The target is a condensation domain-containing protein from Streptomyces: MVSETPPDDYRLLVPRDWFRIDLCQDRWRPQLKLYADRRAAAHRMPSATRAELWKALRNVTEAGVAKGALEIYLRADTAESAVTPVSLLVSLMATGELPDGGADSLAELLAGRHPAATVTRPEHPAGPAVLVTTAESLDLYVEIPGRRGFLHLSFRIPVSGSTGPMGELCRAIGDSLRWSRT

The starting binder is a nanobody: DVQLVESGGGLVHPGGSLRLSCAASGREHYIIGMGWFRQAPGKDREFVAAIYLFISRKYYADSVQGRFTISRDNDKNSVYLQMNSLKPEDTAVYYCAARNDESSPRKTSSFDYWGRGTQVTVSS

Folding the sequences together gives this model.
Amino acid sequence: MVSETPPDDYRLLVPRDWFRIDLCQDRWRPQLKLYADRRAAAHRMPSATRAELWKALRNVTEAGVAKGALEIYLRADTAESAVTPVSLLVSLMATGELPDGGADSLAELLAGRHPAATVTRPEHPAGPAVLVTTAESLDLYVEIPGRRGFLHLSFRIPVSGSTGPMGELCRAIGDSLRWSRT
Amino acid sequence: DVQLVESGGGLVHPGGSLRLSCAASGREHYIIGMGWFRQAPGKDREFVAAIYLFISRKYYADSVQGRFTISRDNDKNSVYLQMNSLKPEDTAVYYCAARNDESSPRKTSSFDYWGRGTQVTVSS
């Protein structure tokens, strides 16, 4: 039985050197292009590399927007390879056909669908959670209090991977998630 | 499944205000968002406003931005549409809608449940 009042919003602590785009607004493409152009200029990228960066960013973001993603964060202004930045996509996940709509059922579903991934049930201050880990990604799902659904934090870490210092930063960002009420 | 009941429609002079309400019942804890669409005679149903029920994200059609405000109750089972500075072109049947998937909140196809509608008429 659902006994909690649903939240009014969520909050994440994302470092200031990550570039945020609000995907709920129609003007996200110019912001994404601005980020891509700034990154290409700062690293003096060859034209082919700039094209690959833009294509990768556009494809991830368009896929997210088509699925109702709320925001994307990109790691901005680093000496790291500019072709493959780290990204965080924040989305809502409806329960769909989950029997009870809870984290145990979601973990079983995801483990079945992704047998090569590591699926765990970490303790999380914001509520019941599922973490799906691959070599280059982290996907954190946290139950929404008083509702059947999850907030989904999708990290992609294609260069340094999920087990290094960038992976630890992404885990820390995910651990900062809190629900808020007015 | 989820039942949606609209109220608050009526007749008002241009420049006036109305407040629409929509209450969800049945399996309402399965929905993640609610919104309002409207349909004038001879026209297609069009998006007006939408809100997520448990995050602070709101969406408005350009034609109503700044004049209409969508809000929700504390239990997240009802939504409201405050319509100010009403114009004759706002005349339509207003439909409440609810969604339980993560698709874009602005499209009719993203909403799974619909109310019967409430008439709003803005006339001299």
């Amino acid at each position: 039985m659902v006994s909690e009042t649903p939240p009014d919003d969520y909050r994440l602590l994302v470092p200031r050197d990550w570039f945020r785009i609000d995907l709920c607004q129609d003007r996200w493409r110019p912001q994404l292009k601005l980020y891509a152009d700034r990154r290409a200029a700062a690293h003096r990228m060859p034209s082919a590399t700039r094209a690959e960066l833009w294509k990768a960013l556009r494809n991830v973001t368009e896929a997210g927007v088509a699925k109702g993603a709320l925001e994307i964060y990109l790691r901005a202004d680093t000496a790291e390879s500019a072709v493959t930045p780290v990204s965080l996509l924040v989305s809502l996940m409806a329960t769909g056909e989950l029997p009870d709509g809870g984290a145990d059922s979601l973990a079983e579903l995801l483990a079945g669908r992704h047998p090569a991934a590591t699926v765990t049930r970490p303790e999380h201050p914001a509520g019941p959670a599922v973490l799906v880990t691959t070599a280059e990604s982290l996907d954190l799902y946290v139950e929404i209090p008083g509702r059947r659904g999850f907030l989904h934090l999708s990290f992609r870490i294609p260069v340094s991977g999920s087990t290094g210092p960038m992976g630890e930063l992404c885990r820390a960002i995910g651990d900062s998630l809190r629900w808020s009420r007015t | 499944d989820v039942q949606l009941v609209e109220s608050g429609g009526g007749l008002v002079h241009p420049g006036g205000s109305l407040r629409l309400s929509c209450a969800a019942s049945g399996r309402e804890h399965y929905i993640i968002g609610m919104g309002w669409f409207r349909q004038a005679p001879g026209k297609d149903r069009e998006f007006v406003a939408a809100i997520y029920l448990f995050i602070s994200r709101k969406y408005y059609a350009d034609s109503v931005q700044g004049r209409f405000t969508i809000s929700r109750d504390n239990d997240k089972n009802s939504v409201y549409l405050q319509m100010n500075s009403l114009k004759p072109e706002d005349t339509a049947v207003y439909y409440c809608a609810a969604r339980n998937d993560e698709s874009s909140p602005r499209k009719t196809s993203s909403f799974d449940y619909w109310g019967r509608g409430t008439q709003v008429t803005v006339s001299s």

Numbering runs sequentially along each chain, not by an antibody scheme. All complexes here are computed models, and all outcomes are predictions rather than measurements.

The nanobody's CDR2 loop lays Tyr52, Phe54 and Ile55 against a nonpolar patch including target Leu70, Leu92 and Ile144, and hydrogen-bonds to the target strand at Asp8 and Asp9. CDR1 rests on target Arg148, while CDR3 reaches target Gly68 and Ala94. Each round mutates the best design so far, called the template.

Round 1. Binder Tyr30 touches target Arg148, and binder Ser56 hydrogen-bonds to target Asp8 and Asp9. Is Y30R/S56G predicted to bind worse than the template?

Result: Yes, worse. Arg30 finds no steady partner, and Gly56 keeps only the backbone bond to Asp8. Either loss could be responsible.

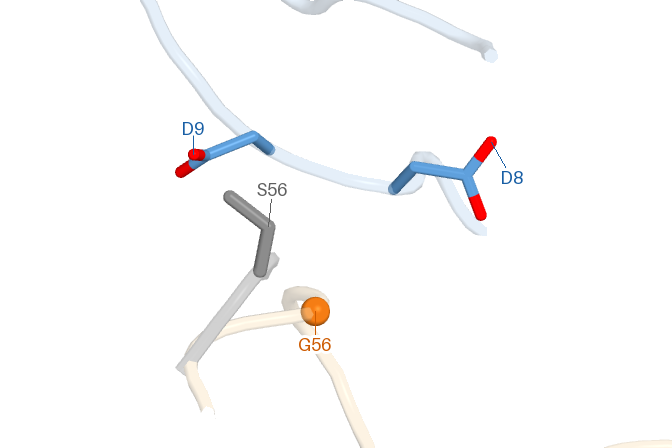
S56G beside target Asp8 and Asp9, with the old side chain gray, the new orange and target residues blue. Each close-up shows one of several predicted models, with close polar atoms joined by dashes; a bond that most other predictions lack is treated as absent in the text.

Round 2. Binder Leu53 grazes the target, Phe54 contacts target Pro7, Leu92 and Ile144, and Tyr59 meets target Cys24. Is L53F/F54Y/Y59K a predicted gain, loss or wash?

Result: Loss. The binder shifts, and although its Lys59 pairs with target Asp22, position 54 loses its backbone bond to target Asp9. Lost CDR1 contacts may also contribute.

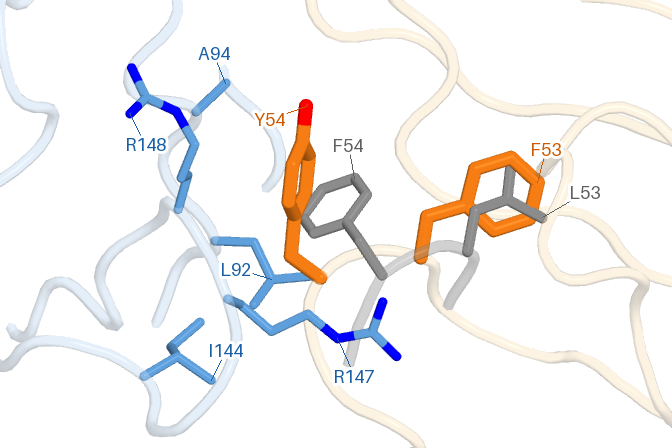
L53F/F54Y near target Leu92, Ile144 and Arg147, with the old binder overlaid on the new pose.

Round 3. Binder Tyr30 leans on target Arg148, and Ile55 nestles against target Asp9, Tyr10 and Leu70. Would Y30F/I55T be expected to bind less well?

Result: Yes, far less well, with no reliable pose. Threonine's hydroxyl may suit this largely nonpolar spot poorly, though it is not tested alone.

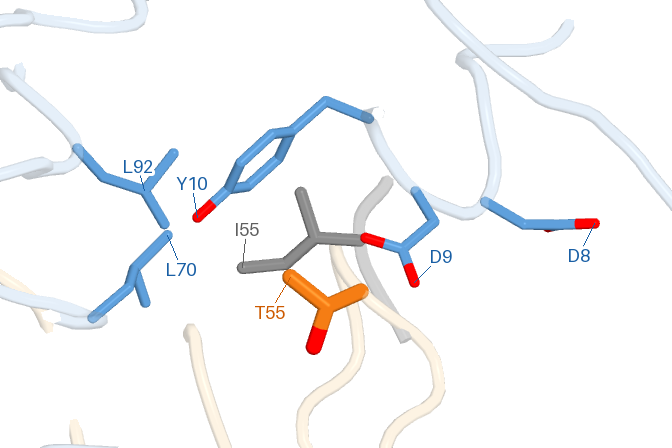
I55T among target Tyr10, Leu70 and Leu92.

Round 4. Binder Tyr30, Phe54 and Tyr59 touch target Arg148, the nonpolar patch and Cys24, respectively. Does Y30H/F54Y/Y59Q compromise predicted binding?

Result: No, it improves it and becomes the template. Tyr54 lies against target Pro6, Pro7, Ile144 and Arg148, Gln59 retains Cys24, and His30 has no steady contact. Binder Arg57 and Arg106 gain salt bridges to target Asp9 and Asp26. These bridges and the ring's packing against prolines plausibly help, but no single mutation can be credited.

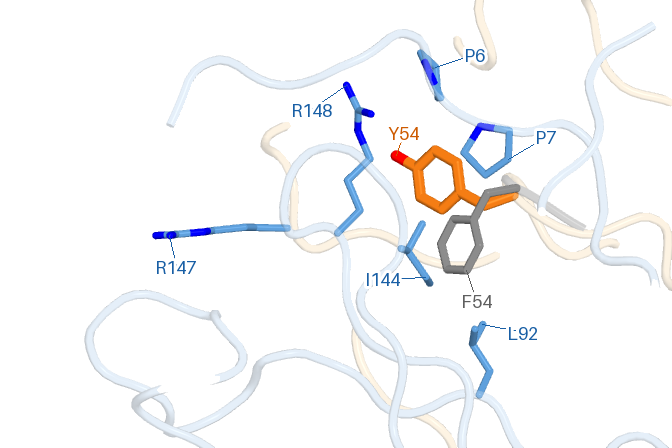
F54Y beside target Pro6, Pro7, Ile144 and Arg148.

Round 5. Binder Ile55 contacts target Tyr10 and Leu70, while Glu102 bonds to the target backbone at Gly68 and Ala94. How does I55D/E102Y affect the computed favorability of binding?

Result: It falls sharply, and no dependable pose emerges. Burying aspartate's charge could be costly, as could losing glutamate's hydrogen bonding.

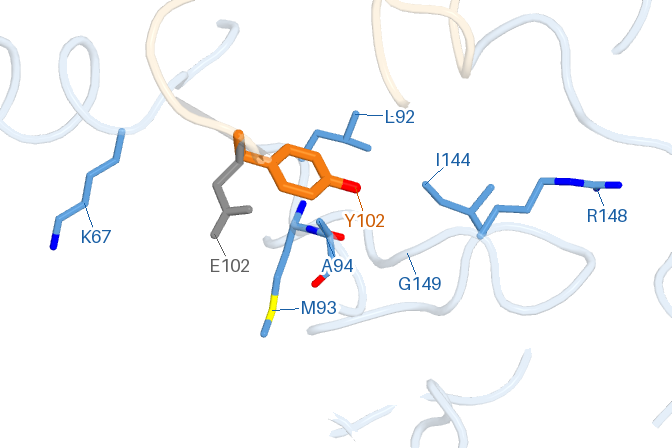
E102Y near target Lys67, Met93 and Ala94, overlaid on the earlier pose.

Round 6. Binder Tyr52 covers target Leu70 and Leu92, sharing the former with binder Ile55. Is Y52F/I55E a worse binder in the model?

Result: Yes, far worse, and its placement is uncertain. A charge against the nonpolar patch is again a suspect, though tyrosine's lost hydroxyl may matter too.

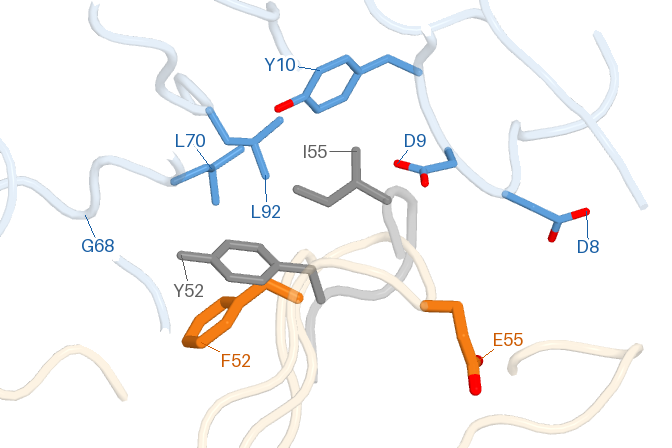
Y52F/I55E near target Tyr10, Leu70 and Leu92, overlaid on the earlier pose.

Round 7. Binder Leu53 brushes target Pro7, Ile55 meets target Tyr10 and Leu70, and Ser104 skims the target helix around Ala66. Is L53I/I55L/S104R a modelled gain, loss or wash?

Result: A large loss, without a trustworthy pose. Leucine stays nonpolar, so shape may count at 55, but the other mutations cloud that inference.

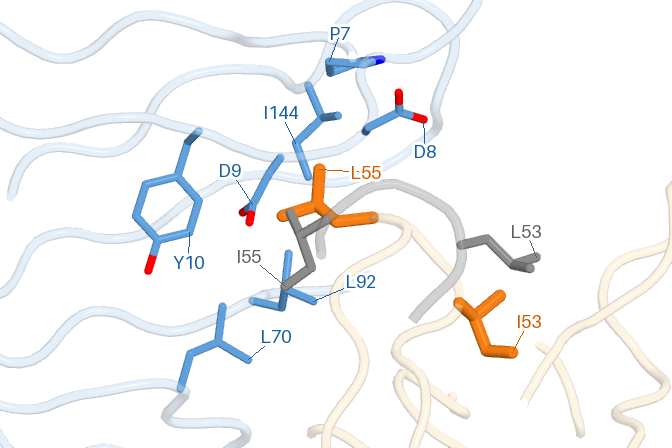
L53I/I55L near target Pro7, Tyr10 and Leu70.

Round 8. Binder Ser56 holds target Asp8 and Asp9, while Ser104 only grazes the helix. Would S56Q/S104L be predicted to bind less well?

Result: Yes, far less well. Gln56 rests on Asp8 but abandons Asp9, Leu104 finds no steady partner, and binder Glu102 loses its bond to target Gly68. Both replacements may be too bulky.

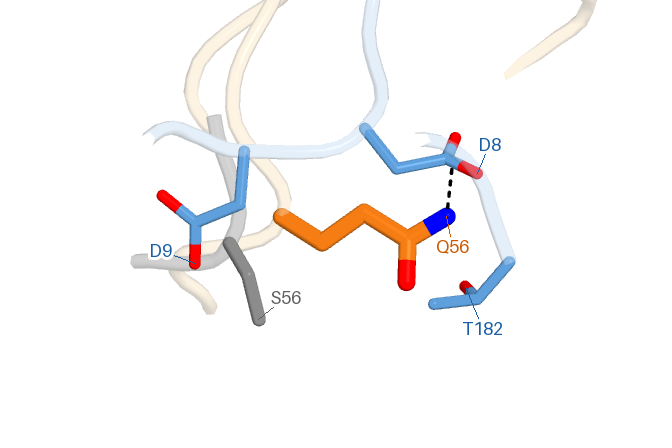
S56Q beside target Asp8 and Asp9.

Round 9. Binder Arg57 forms salt bridges with target Asp9 and Glu71, as Arg106 does with target Asp26. Does R57N/R106K compromise modelled binding?

Result: Yes, severely, leaving no convincing pose. Short, neutral asparagine cannot replace those bridges, a likely cost, although the lysine may share the blame.

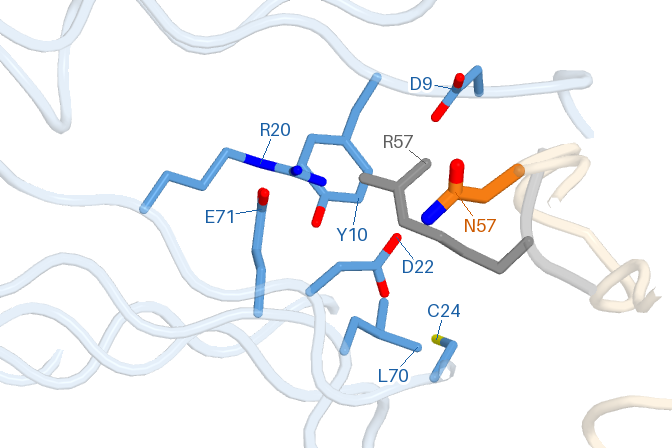
R57N among target Asp9, Tyr10 and Glu71.

Round 10. Binder Ser56 sits against target Asp8 and Asp9, and Gln59 against target Cys24. What does S56D/Q59R do to the predicted favorability of binding?

Result: It drops steeply. In a shifted pose, Asp56 pairs with target Arg147 and Arg59 with target Asp22. Each also approaches a like charge, target Asp8 and Arg20 respectively, so repulsion may offset the new bridges.

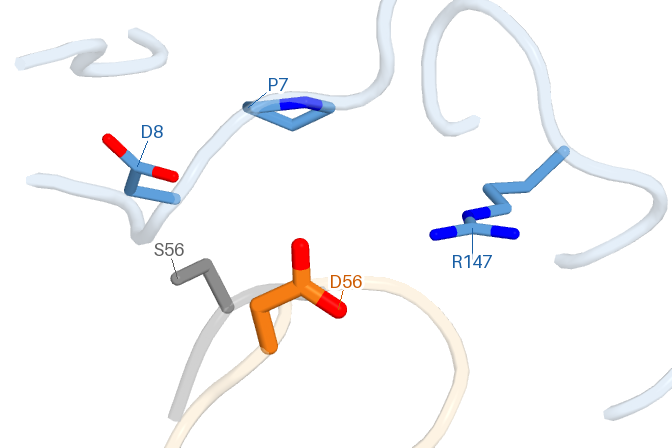
S56D near target Asp8 and Arg147, with the old binder overlaid on the new pose.

Round 11. Binder Tyr54 lies on the target prolines, Ser56 holds target Asp8 and Asp9, and Asp101 brushes target Ala94. Is Y54F/S56G/D101N predicted to bind worse?

Result: No, it is about equivalent, and the template stays. Phe54 keeps the same packing partners, and Gly56 preserves the backbone bond to Asp8. Neither hydroxyl seems essential here.

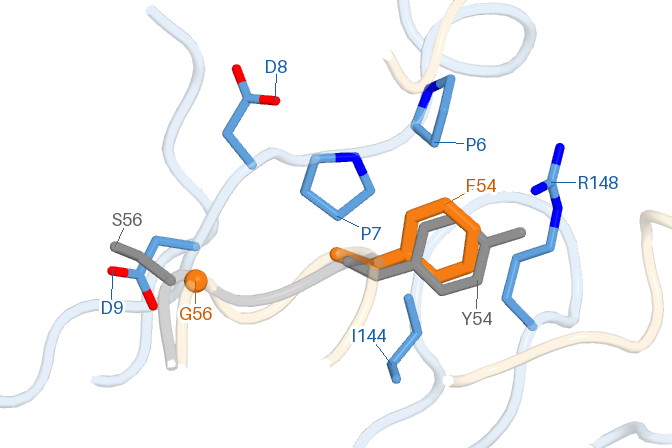
Y54F/S56G beside target Pro6, Pro7, Asp8 and Asp9.

Round 12. Binder Tyr54 covers target Pro6 and Pro7, Ser103 skims the helix, and Arg106 pairs with target Asp26. Is Y54I/S103L/R106Y a computed gain, loss or wash?

Result: A heavy loss. The binder moves, Ile54 leaves the prolines for target Leu92, and neither Leu103 nor Tyr106 makes lasting contact. The missing ring and salt bridge are both plausible causes.

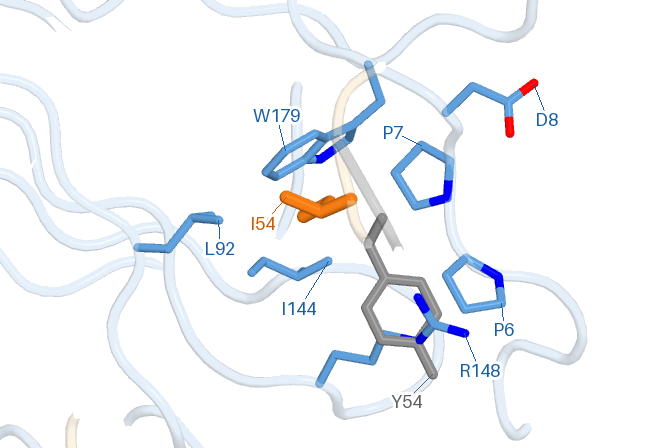
Y54I near target Pro6, Pro7, Leu92 and Ile144.

Round 13. Binder Glu102 bonds to target Gly68 and Ala94, while its neighbors Asn100 and Ser103 make only glancing contact. Would N100D/E102M/S103L be expected to bind less well?

Result: Yes, much less well. Met102 keeps the Gly68 bond and touches target Leu92 but lacks the Ala94 bond, while Asp100 and Leu103 remain peripheral. These modest changes hardly explain so large a drop.

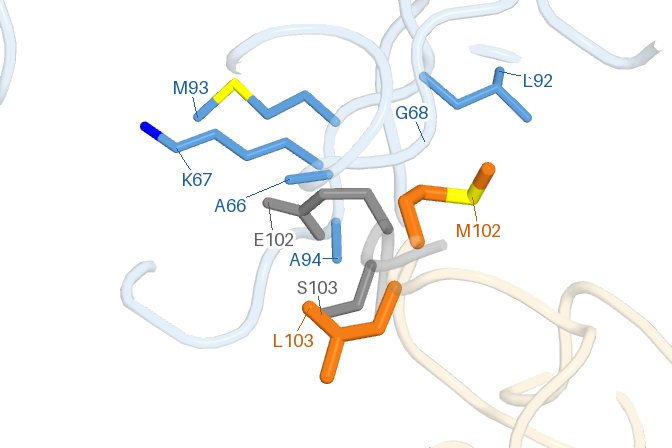
E102M/S103L near target Ala66, Gly68, Leu92 and Ala94.

Round 14. Binder Ile55 contacts target Asp9, Tyr10 and Leu70, and Ser104 lightly meets target Ala66. Does I55V/S104D compromise predicted binding?

Result: No, it is an improvement and becomes the template. Val55 fits against target Tyr10, Leu70 and Leu92, and Asp104 makes a backbone-to-backbone bond with Ala66, although binder Glu102 loses its bond to target Gly68. Valine keeps isoleucine's nonpolar, beta-branched character in less space, which may fit better, but either mutation could supply the gain.

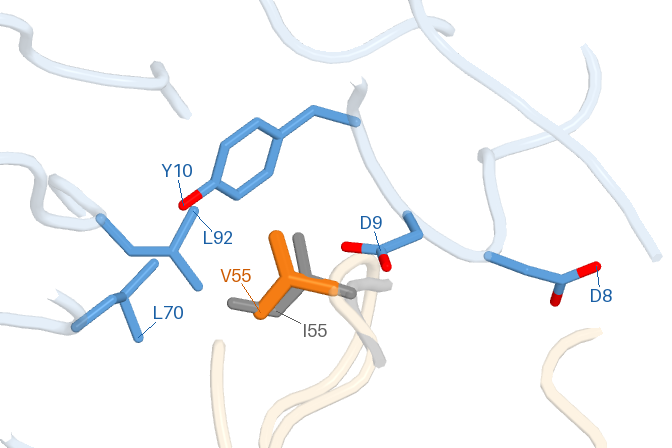
I55V among target Tyr10, Leu70 and Leu92.

Round 15. Binder Ile32 rests on target Leu92 and Ala94, and Ser103 grazes target Lys67. How does I32Y/S103Y affect the modelled favorability of binding?

Result: It goes down greatly. Tyr32 bonds to the target backbone at Met93, Arg148 and Gly149, and Tyr103 leans on Lys67. However, position 32 leaves Leu92, and binder Tyr52 and Tyr54 lose hydrogen bonds, suggesting that added bulk unsettles CDR2.

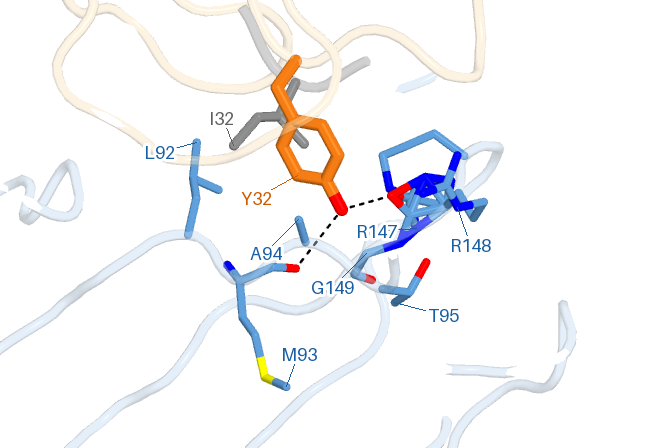
I32Y near target Leu92, Met93, Arg148 and Gly149.

Round 16. Binder Ile32 touches target Leu92 and Ala94, Gln59 bonds to target Cys24, and binder Ser110 has no steady partner. Is I32Y/Q59Y/S110N predicted to bind worse?

Result: Yes, far worse. Tyr32 bonds to target Thr95 and Arg148 but again leaves Leu92, Tyr59 touches Cys24 without the hydrogen bond, and Asn110 stays unengaged. Suspicion falls on Tyr32 again, though it is not isolated.

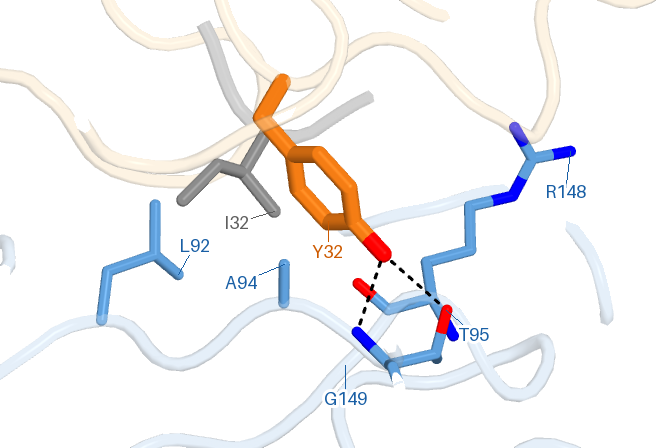
I32Y near target Leu92, Ala94 and Thr95.

Round 17. Binder Tyr52 covers target Leu70 and Leu92, while Tyr54 meets the target prolines and Arg148. Is Y52N/Y54L a predicted gain, loss or wash?

Result: Loss. Asn52 scarcely reaches Leu92, and Leu54 keeps target Ile144 but leaves the prolines. The smaller side chains probably cover this surface less well than rings.

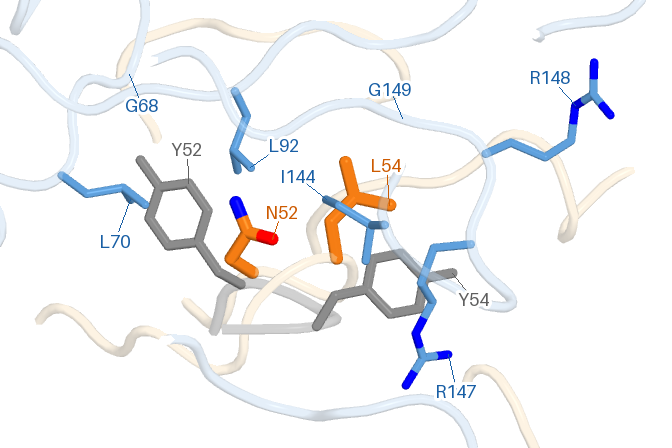
Y52N/Y54L near target Leu70, Leu92 and Ile144.

The best design comes from round 14, carries Y30H/F54Y/I55V/Y59Q/S104D, and is predicted to bind far better than the start, with a confidently modelled interface: DVQLVESGGGLVHPGGSLRLSCAASGREHHIIGMGWFRQAPGKDREFVAAIYLYVSRKQYADSVQGRFTISRDNDKNSVYLQMNSLKPEDTAVYYCAARNDESDPRKTSSFDYWGRGTQVTVSS

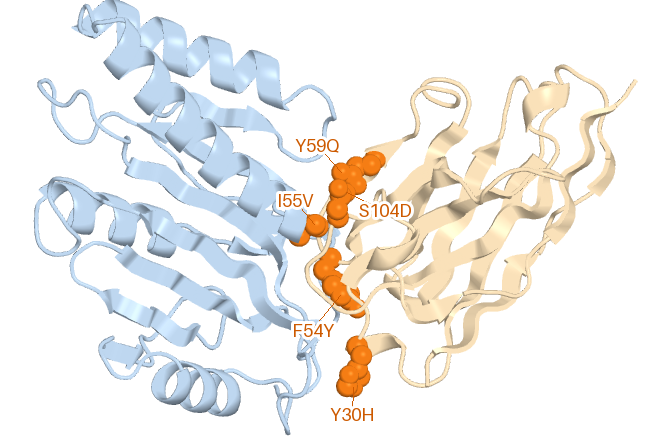
The final complex, with the target pale blue, the binder pale orange and side chains differing from the start as orange spheres.

Against this target, the predictions favor an interface centered on CDR2: aromatic rings at binder positions 52 and 54 for the target's leucines and prolines, a compact nonpolar valine at 55, and a small residue at 56 for backbone pairing. Around that core, they favor binder Arg57 and Arg106 facing acidic residues, Gln59 at target Cys24, Ile32 on target Leu92, Glu102 beside target Met93, and Asp104 at the helix.

Because mutations come in groups, these preferences remain inferences. The predictions argue against polar or charged residues at 55, an acid or a longer side chain at 56, tyrosine at 32, and bulky replacements at 103 and 104, even when such changes add new contacts.